Q: The target is an HNH endonuclease, with this sequence: MDKYDHFKLKIDAKPSLFHKQTVRKAVGVALWGKIRKEVLQNCEPTSCSICGYQPHNDQTHRLHVHEKEEYDFENIVVKLTDLDLICVNCHAFHHFGFTQLKASKEKMKELKQHFITVNKCTIDEFEEYRKSLIFKRRPQGQKEVVKINSELSFQDILFGNCKVRYAIAGNIPLKELIIERLKQKGVYYEYN

The starting minibinder is: MVVQKTPVGIDLIIVVSKEKDGTFTVSVESISPDSDEKIIMGTGLTFEEAERLVERLEEELPFL

Predicted starting complex, target first:
Amino acid sequence: MDKYDHFKLKIDAKPSLFHKQTVRKAVGVALWGKIRKEVLQNCEPTSCSICGYQPHNDQTHRLHVHEKEEYDFENIVVKLTDLDLICVNCHAFHHFGFTQLKASKEKMKELKQHFITVNKCTIDEFEEYRKSLIFKRRPQGQKEVVKINSELSFQDILFGNCKVRYAIAGNIPLKELIIERLKQKGVYYEYN
Amino acid sequence: MVVQKTPVGIDLIIVVSKEKDGTFTVSVESISPDSDEKIIMGTGLTFEEAERLVERLEEELPFL
Repeated sequence: MDKYDHFKLKIDAKPSLFHKQTVRKAVGVALWGKIRKEVLQNCEPTSCSICGYQPHNDQTHRLHVHEKEEYDFENIVVKLTDLDLICVNCHAFHHFGFTQLKASKEKMKELKQHFITVNKCTIDEFEEYRKSLIFKRRPQGQKEVVKINSELSFQDILFGNCKVRYAIAGNIPLKELIIERLKQKGVYYEYN
Repeated sequence: MVVQKTPVGIDLIIVVSKEKDGTFTVSVESISPDSDEKIIMGTGLTFEEAERLVERLEEELPFL
């Protein structure tokens, strides 16, 4: 029951418990490069899954592979559910707070217009949406901010300092290789 | 060694790290899975200086 469920382009919010905890980082650059190649080869047309931007054949580097994640707080698991291609402008909204720190005023106006165009909404609706995420992030679905005390063990300090593990769901390219790599690192989680 | 993480705004996190020389570094990072970027806000700080910087950032960053 989300007022903004109809938005095609959303600002992502990842729980702080899982900060820096991604399958991409767990499998390493070499395997991730192979995964990216498979995603690009399997996408027809090779285009942004959100806005439809289709780069020229020699500019596919303008598409990012985006991890879709679900979070299991009971088992401390990041579940990778899908891999999508997204363009630079849509990608900027998956880290919008950080984008605001780095982008010029002119670029930010361009990005806001992109959001408005893609979602067929108004600038006022964008700003209302953005504010709703700040309030939602605080009380809902995310653990309280844990201030890390230097006197506690590293594991204790990070709360939820249980090792994060990864599950792989859905039709993920090179799934077996990903699982093998996660098992080698001792961070694979299998439901059942 | 990371000694403090403070989420701010939609997708930012302020990270305080203790360096081997005993000083502290304050940085801002994205929580997003799509980004490894960070911005160093201060290095060579005492812990008290790092805490004051975090407090300033908590006031400034939520409006981004």

A: All the structures and outcomes that follow are computed from models of the interface, not measured.

Q: What does the first trial, L64T at the binder's C-terminus, do?

A: Predicted binding is essentially unchanged. Neither version has a reliable placement on the target, so contacts offer no explanation. The starting sequence remains the working design.

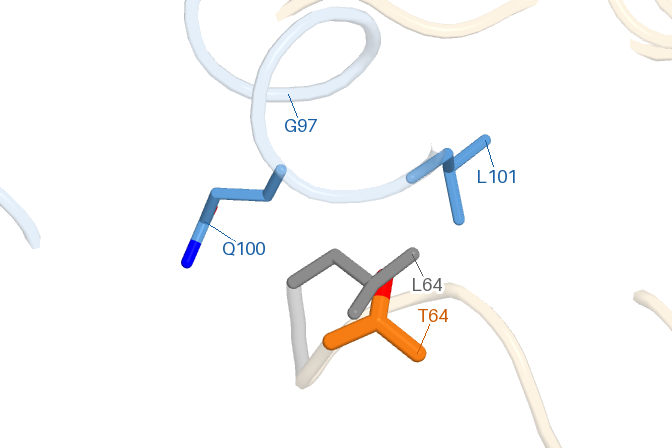
L64T is shown with target G97, Q100 and L101, the old side chain in gray, the new in orange and target residues in blue. Throughout, dashed lines are the polar contacts of just the one model drawn; the text counts only contacts that most of the models share.

Q: What about L61F, in the same terminal loop?

A: It is expected to bind about as well, and is not kept. With either leucine or the larger aromatic ring, the binder's position stays uncertain.

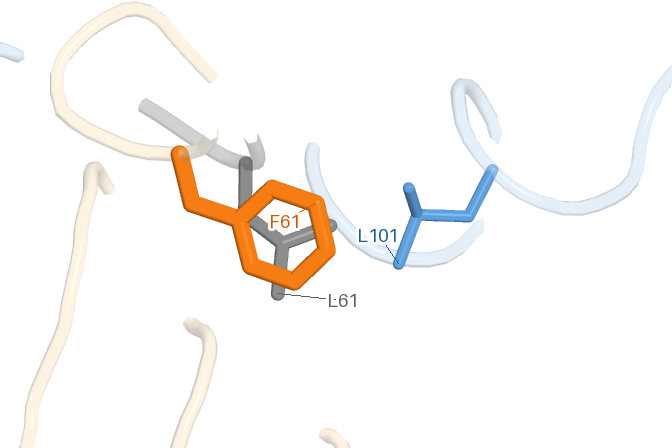
L61F is shown with target L101.

Q: And D11H+L12P, where a loop enters the binder's second strand?

A: The pair is predicted to weaken binding and is dropped. Proline can disrupt a strand, but with no trustworthy complex and both replacements made together, the cause is unclear.

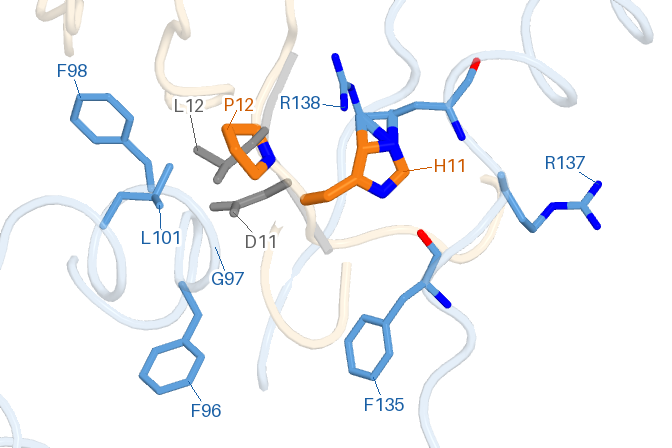
D11H+L12P appears with target residues including F96, G97, F98 and L101.

Q: How does I39V fare in the fourth strand?

A: Removing that methyl group makes little difference to predicted binding. The docking is still unresolved, and I39 stays.

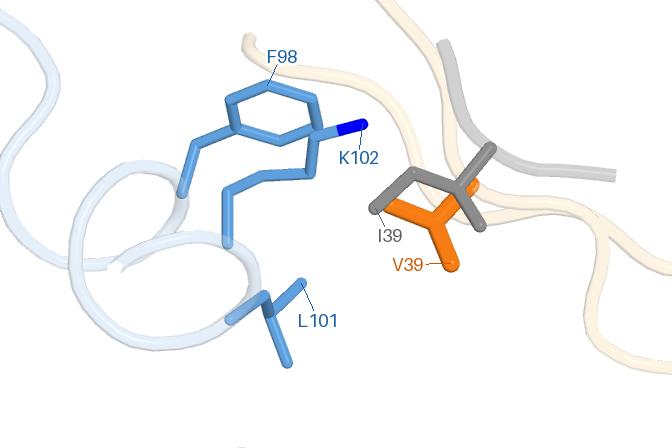
I39V is drawn with target F98, L101 and K102.

Q: What happens with I10L, in the loop before the second strand?

A: It is predicted to boost binding and enters the working design. The binder now settles into a credible position, with L10 against target A13 and R138. Leucine branches farther from the backbone than isoleucine, so its shape may better suit the alanine methyl and arginine's hydrocarbon stem.

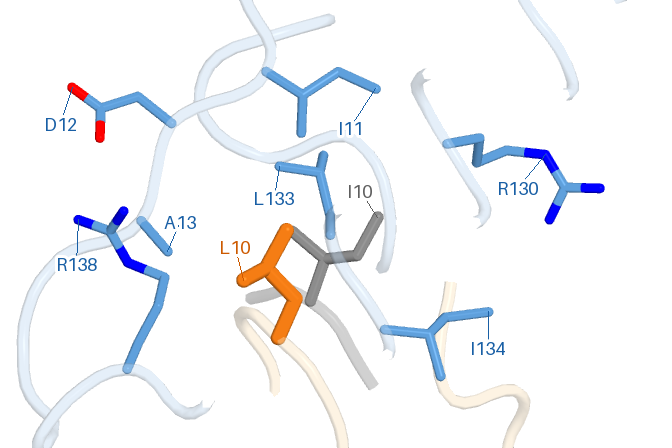
I10L appears with target residues including A13, L133, I134 and R138.

Q: What does E29K do in the third strand?

A: This is expected to be a much weaker binder. Binder E29 rests against target H19, hydrogen-bonds to it and forms a salt bridge with target K20. Lysine would put a positive charge beside K20, which may explain why the complex is no longer reliably modelled.

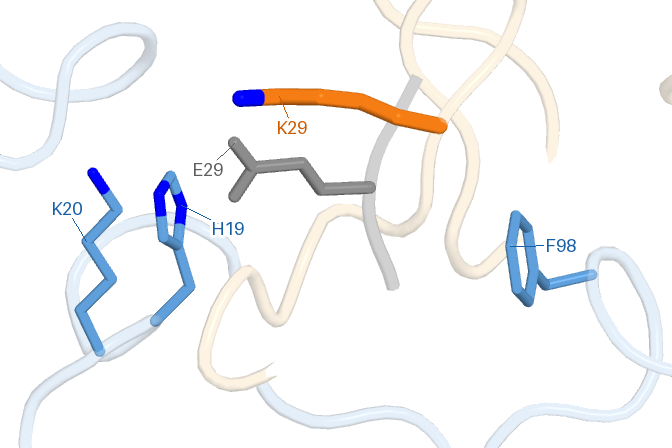
E29K is shown with target H19, K20 and F98.

Q: And the uncharged replacement E29V?

A: It too is predicted to weaken binding sharply, and the placement again becomes uncertain. Repulsion cannot explain both results. Since neither replacement supplies a carboxylate, the likelier common cause is losing glutamate's pairing with target H19 and K20. E29 stays.

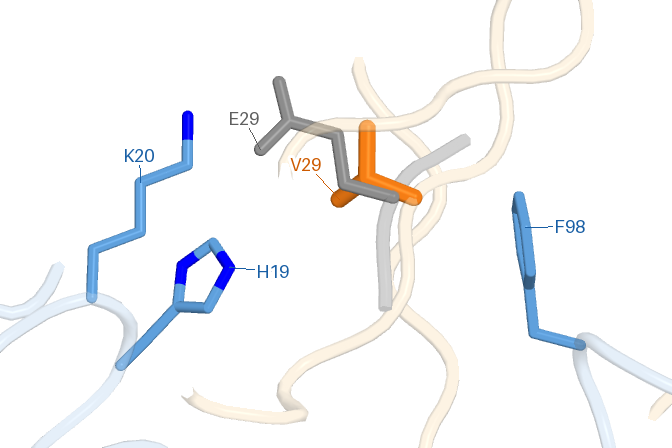
E29V is shown with target H19, K20 and F98.

Q: What comes of K5A, in the first strand?

A: It is predicted to strengthen binding greatly and is carried forward. Binder K5's hydrogen bond to target H19 gives way to alanine lying against target Q155. Elsewhere, binder V2 meets target L158, binder E37 forms a salt bridge with target K102, and binder L64's backbone hydrogen-bonds to target Q100. Some packing disappears, including binder P62 against target L101. The benefit may therefore come from a wider resettling rather than alanine's own contact.

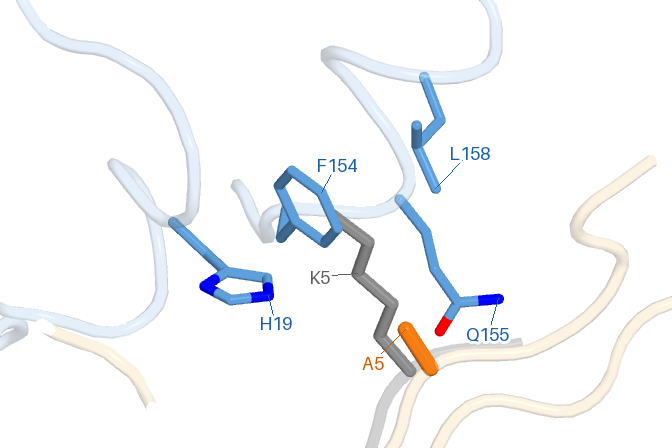
K5A is drawn with target H19, F154, Q155 and L158.

Q: How about D36N, in the loop between the third and fourth strands?

A: That is predicted to diminish binding, so D36 stays. Aspartate forms salt bridges with target R24 and K25, whereas asparagine only hydrogen-bonds to K25. The binder also loses its contacts with target Q155 and L158. The side chains are similar in size, suggesting that charge matters at this basic patch.

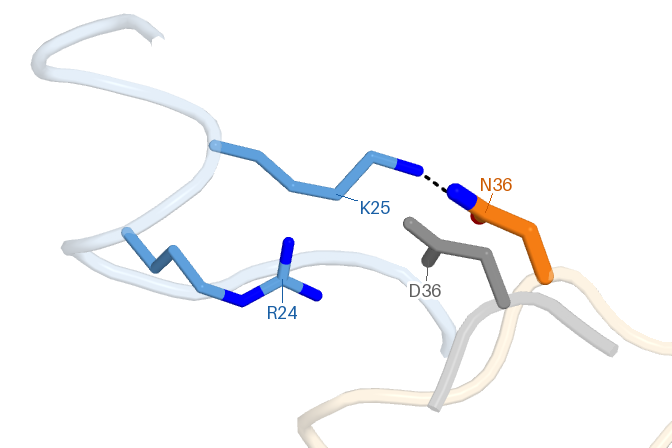
D36N appears with target R24 and K25.

Q: What about D34N, in the same loop?

A: Predicted binding hardly moves, and the working design keeps D34. Either side chain hydrogen-bonds to target H66 and sits against H66 and H91, while asparagine adds a hydrogen bond to target E67's backbone. Binder D34 has no salt bridge in this arrangement, which may make its charge dispensable.

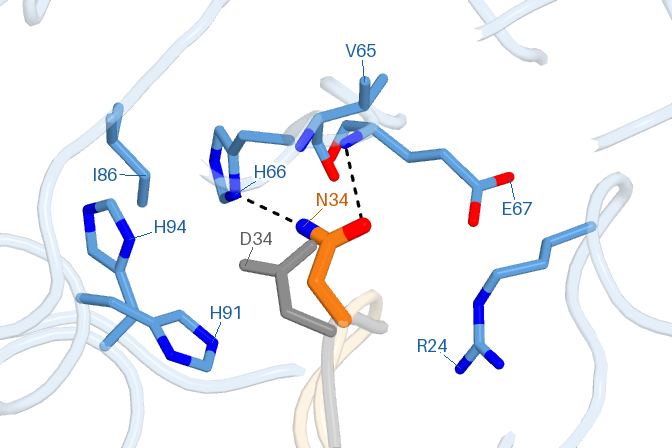
D34N is shown with target residues including H66, E67 and H91.

Q: What follows from A5F+L10S, in the first strand and the loop after it?

A: A weaker binder is expected, and neither replacement is kept. Binder F5 lies against target L158 and makes a backbone hydrogen bond to Q155, with new packing appearing elsewhere too. But S10 only grazes target A13 and R137, where L10 nestles in the working design. That loss may outweigh the gains, although the trial cannot separate the replacements.

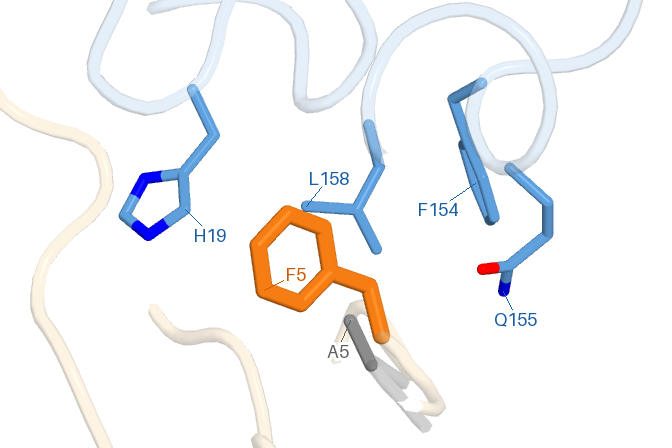
A5F is drawn with target H19, F154, Q155 and L158.

Q: And A5K+P33L, in the first strand and the loop after the third?

A: Together they are predicted to strengthen binding, giving a new working design. Binder K5 regains its hydrogen bond to target H19 and touches L158. Binder P33 contacts target K14, E69 and R24, whereas L33 lies against target H95 and F98. Nearby, binder S30 gains a hydrogen bond to target H19, and binder S32 gains bonds to the backbone of target K14 and H94.

Because A5K undoes K5A, only P33L separates this sequence from the earlier I10L design, so the predicted gain over that design belongs to P33L. Leucine plausibly frees the loop from proline's constraint while covering the target's rings.

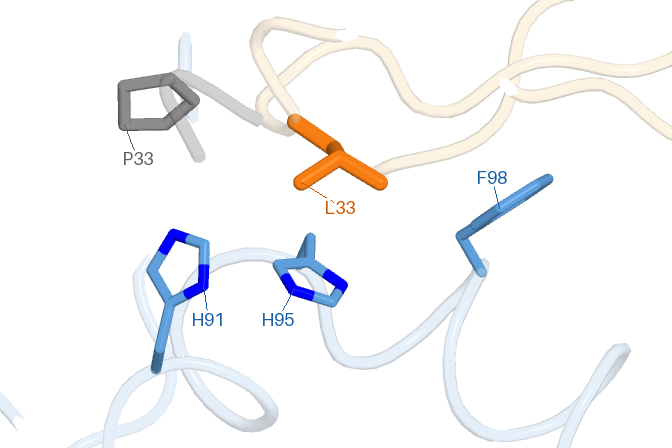
P33L is shown with target H91, H95 and F98, with the old binder overlaid on the new pose.

Q: What does L12N+D34N do, in the second strand and that same loop?

A: The pair is predicted to diminish binding severely and is discarded. Binder L12 fits against target G97, F98 and L101. Asparagine hydrogen-bonds to the backbone there but gives up the nonpolar contact with F98 and L101. Binder D34 now has salt bridges to target R24 and K25, which N34 loses, though it hydrogen-bonds to target T22 and E67. Either loss could matter, since the earlier neutral result for D34N involves different neighbours.

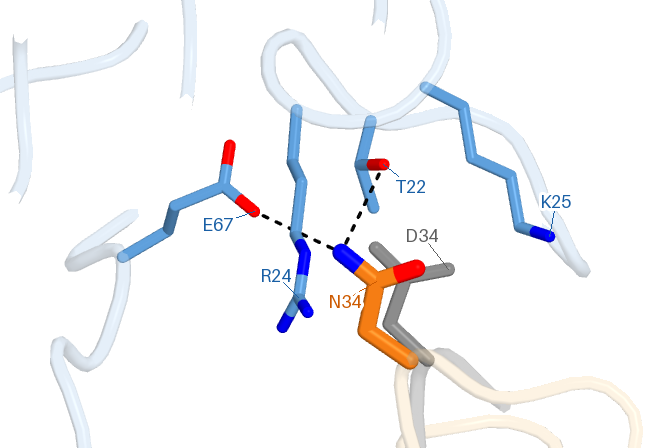
D34N appears with target T22, R24, K25 and E67.

Q: How does D11P fare, just before the second strand?

A: It is expected to give a far weaker binder, so D11 stays. The aspartate sits against target H95 and G97 and hydrogen-bonds to the backbone of G97 and F98. With proline, no dependable placement emerges. Its ring cannot make those side-chain bonds and may also distort the loop.

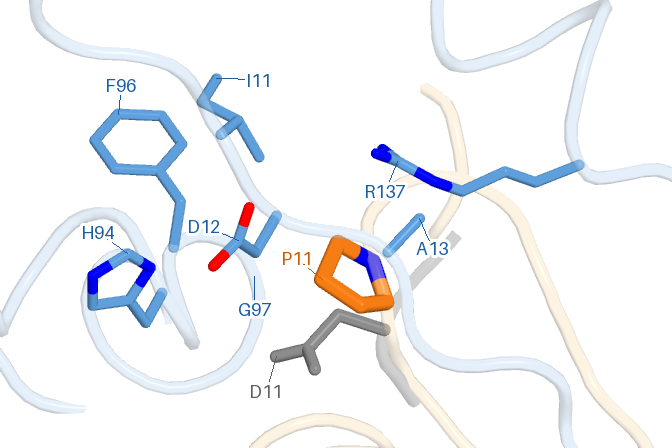
D11P is drawn with target residues including H94, F96 and G97.

Q: And L33K, in the loop after the third strand?

A: This replacement is predicted to weaken binding and is not adopted. Lysine still lies against target H95 and F98, but its charged tip may suit them less well. Despite added packing elsewhere, binder S30 loses its hydrogen bond to target H19, and binder D34 loses contact with target T22.

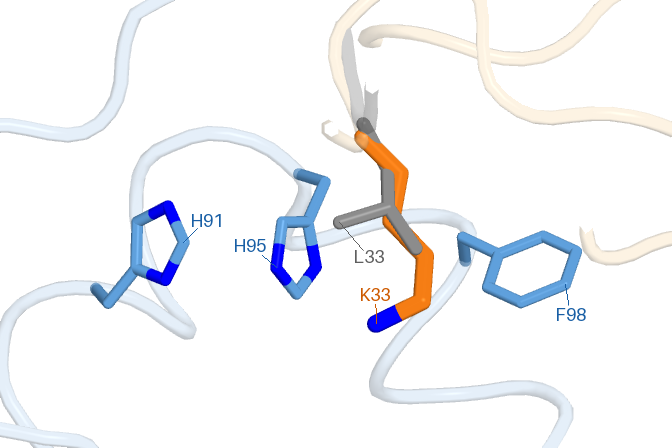
L33K appears with target H91, H95 and F98.

Q: Which design is best overall?

A: The one carrying I10L+P33L, which has a confidently modelled interface and is expected to be a much stronger binder than the start: MVVQKTPVGLDLIIVVSKEKDGTFTVSVESISLDSDEKIIMGTGLTFEEAERLVERLEEELPFL

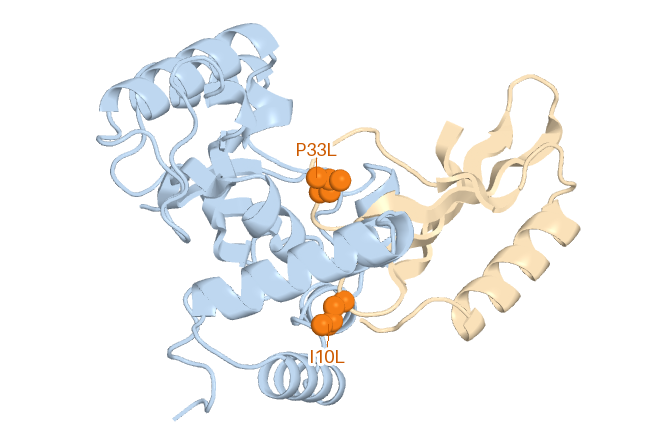
The final complex has the target in pale blue, the binder in pale orange and side chains that differ from the start as orange spheres.

Q: What does this target want from a binder?

A: The predictions favor leucine at binder position 10, near target R138, and at 33, against target H95 and F98. Binder L12 and I39 add nonpolar cover over target F98 and L101, though their individual importance is less certain.

They also favor well-placed acids: binder E29 at target H19 and K20, binder D11 at the backbone of target G97 and F98, and an aspartate facing target R24 and K25, supplied by binder position 34 or 36 depending on the arrangement. Binder position 5 has no settled preference, since alanine is favored alongside P33 but untested with L33.

The models argue against removing those paired acids, putting proline at binder position 11 or lysine at 33, and, more tentatively, making 10 or 12 polar.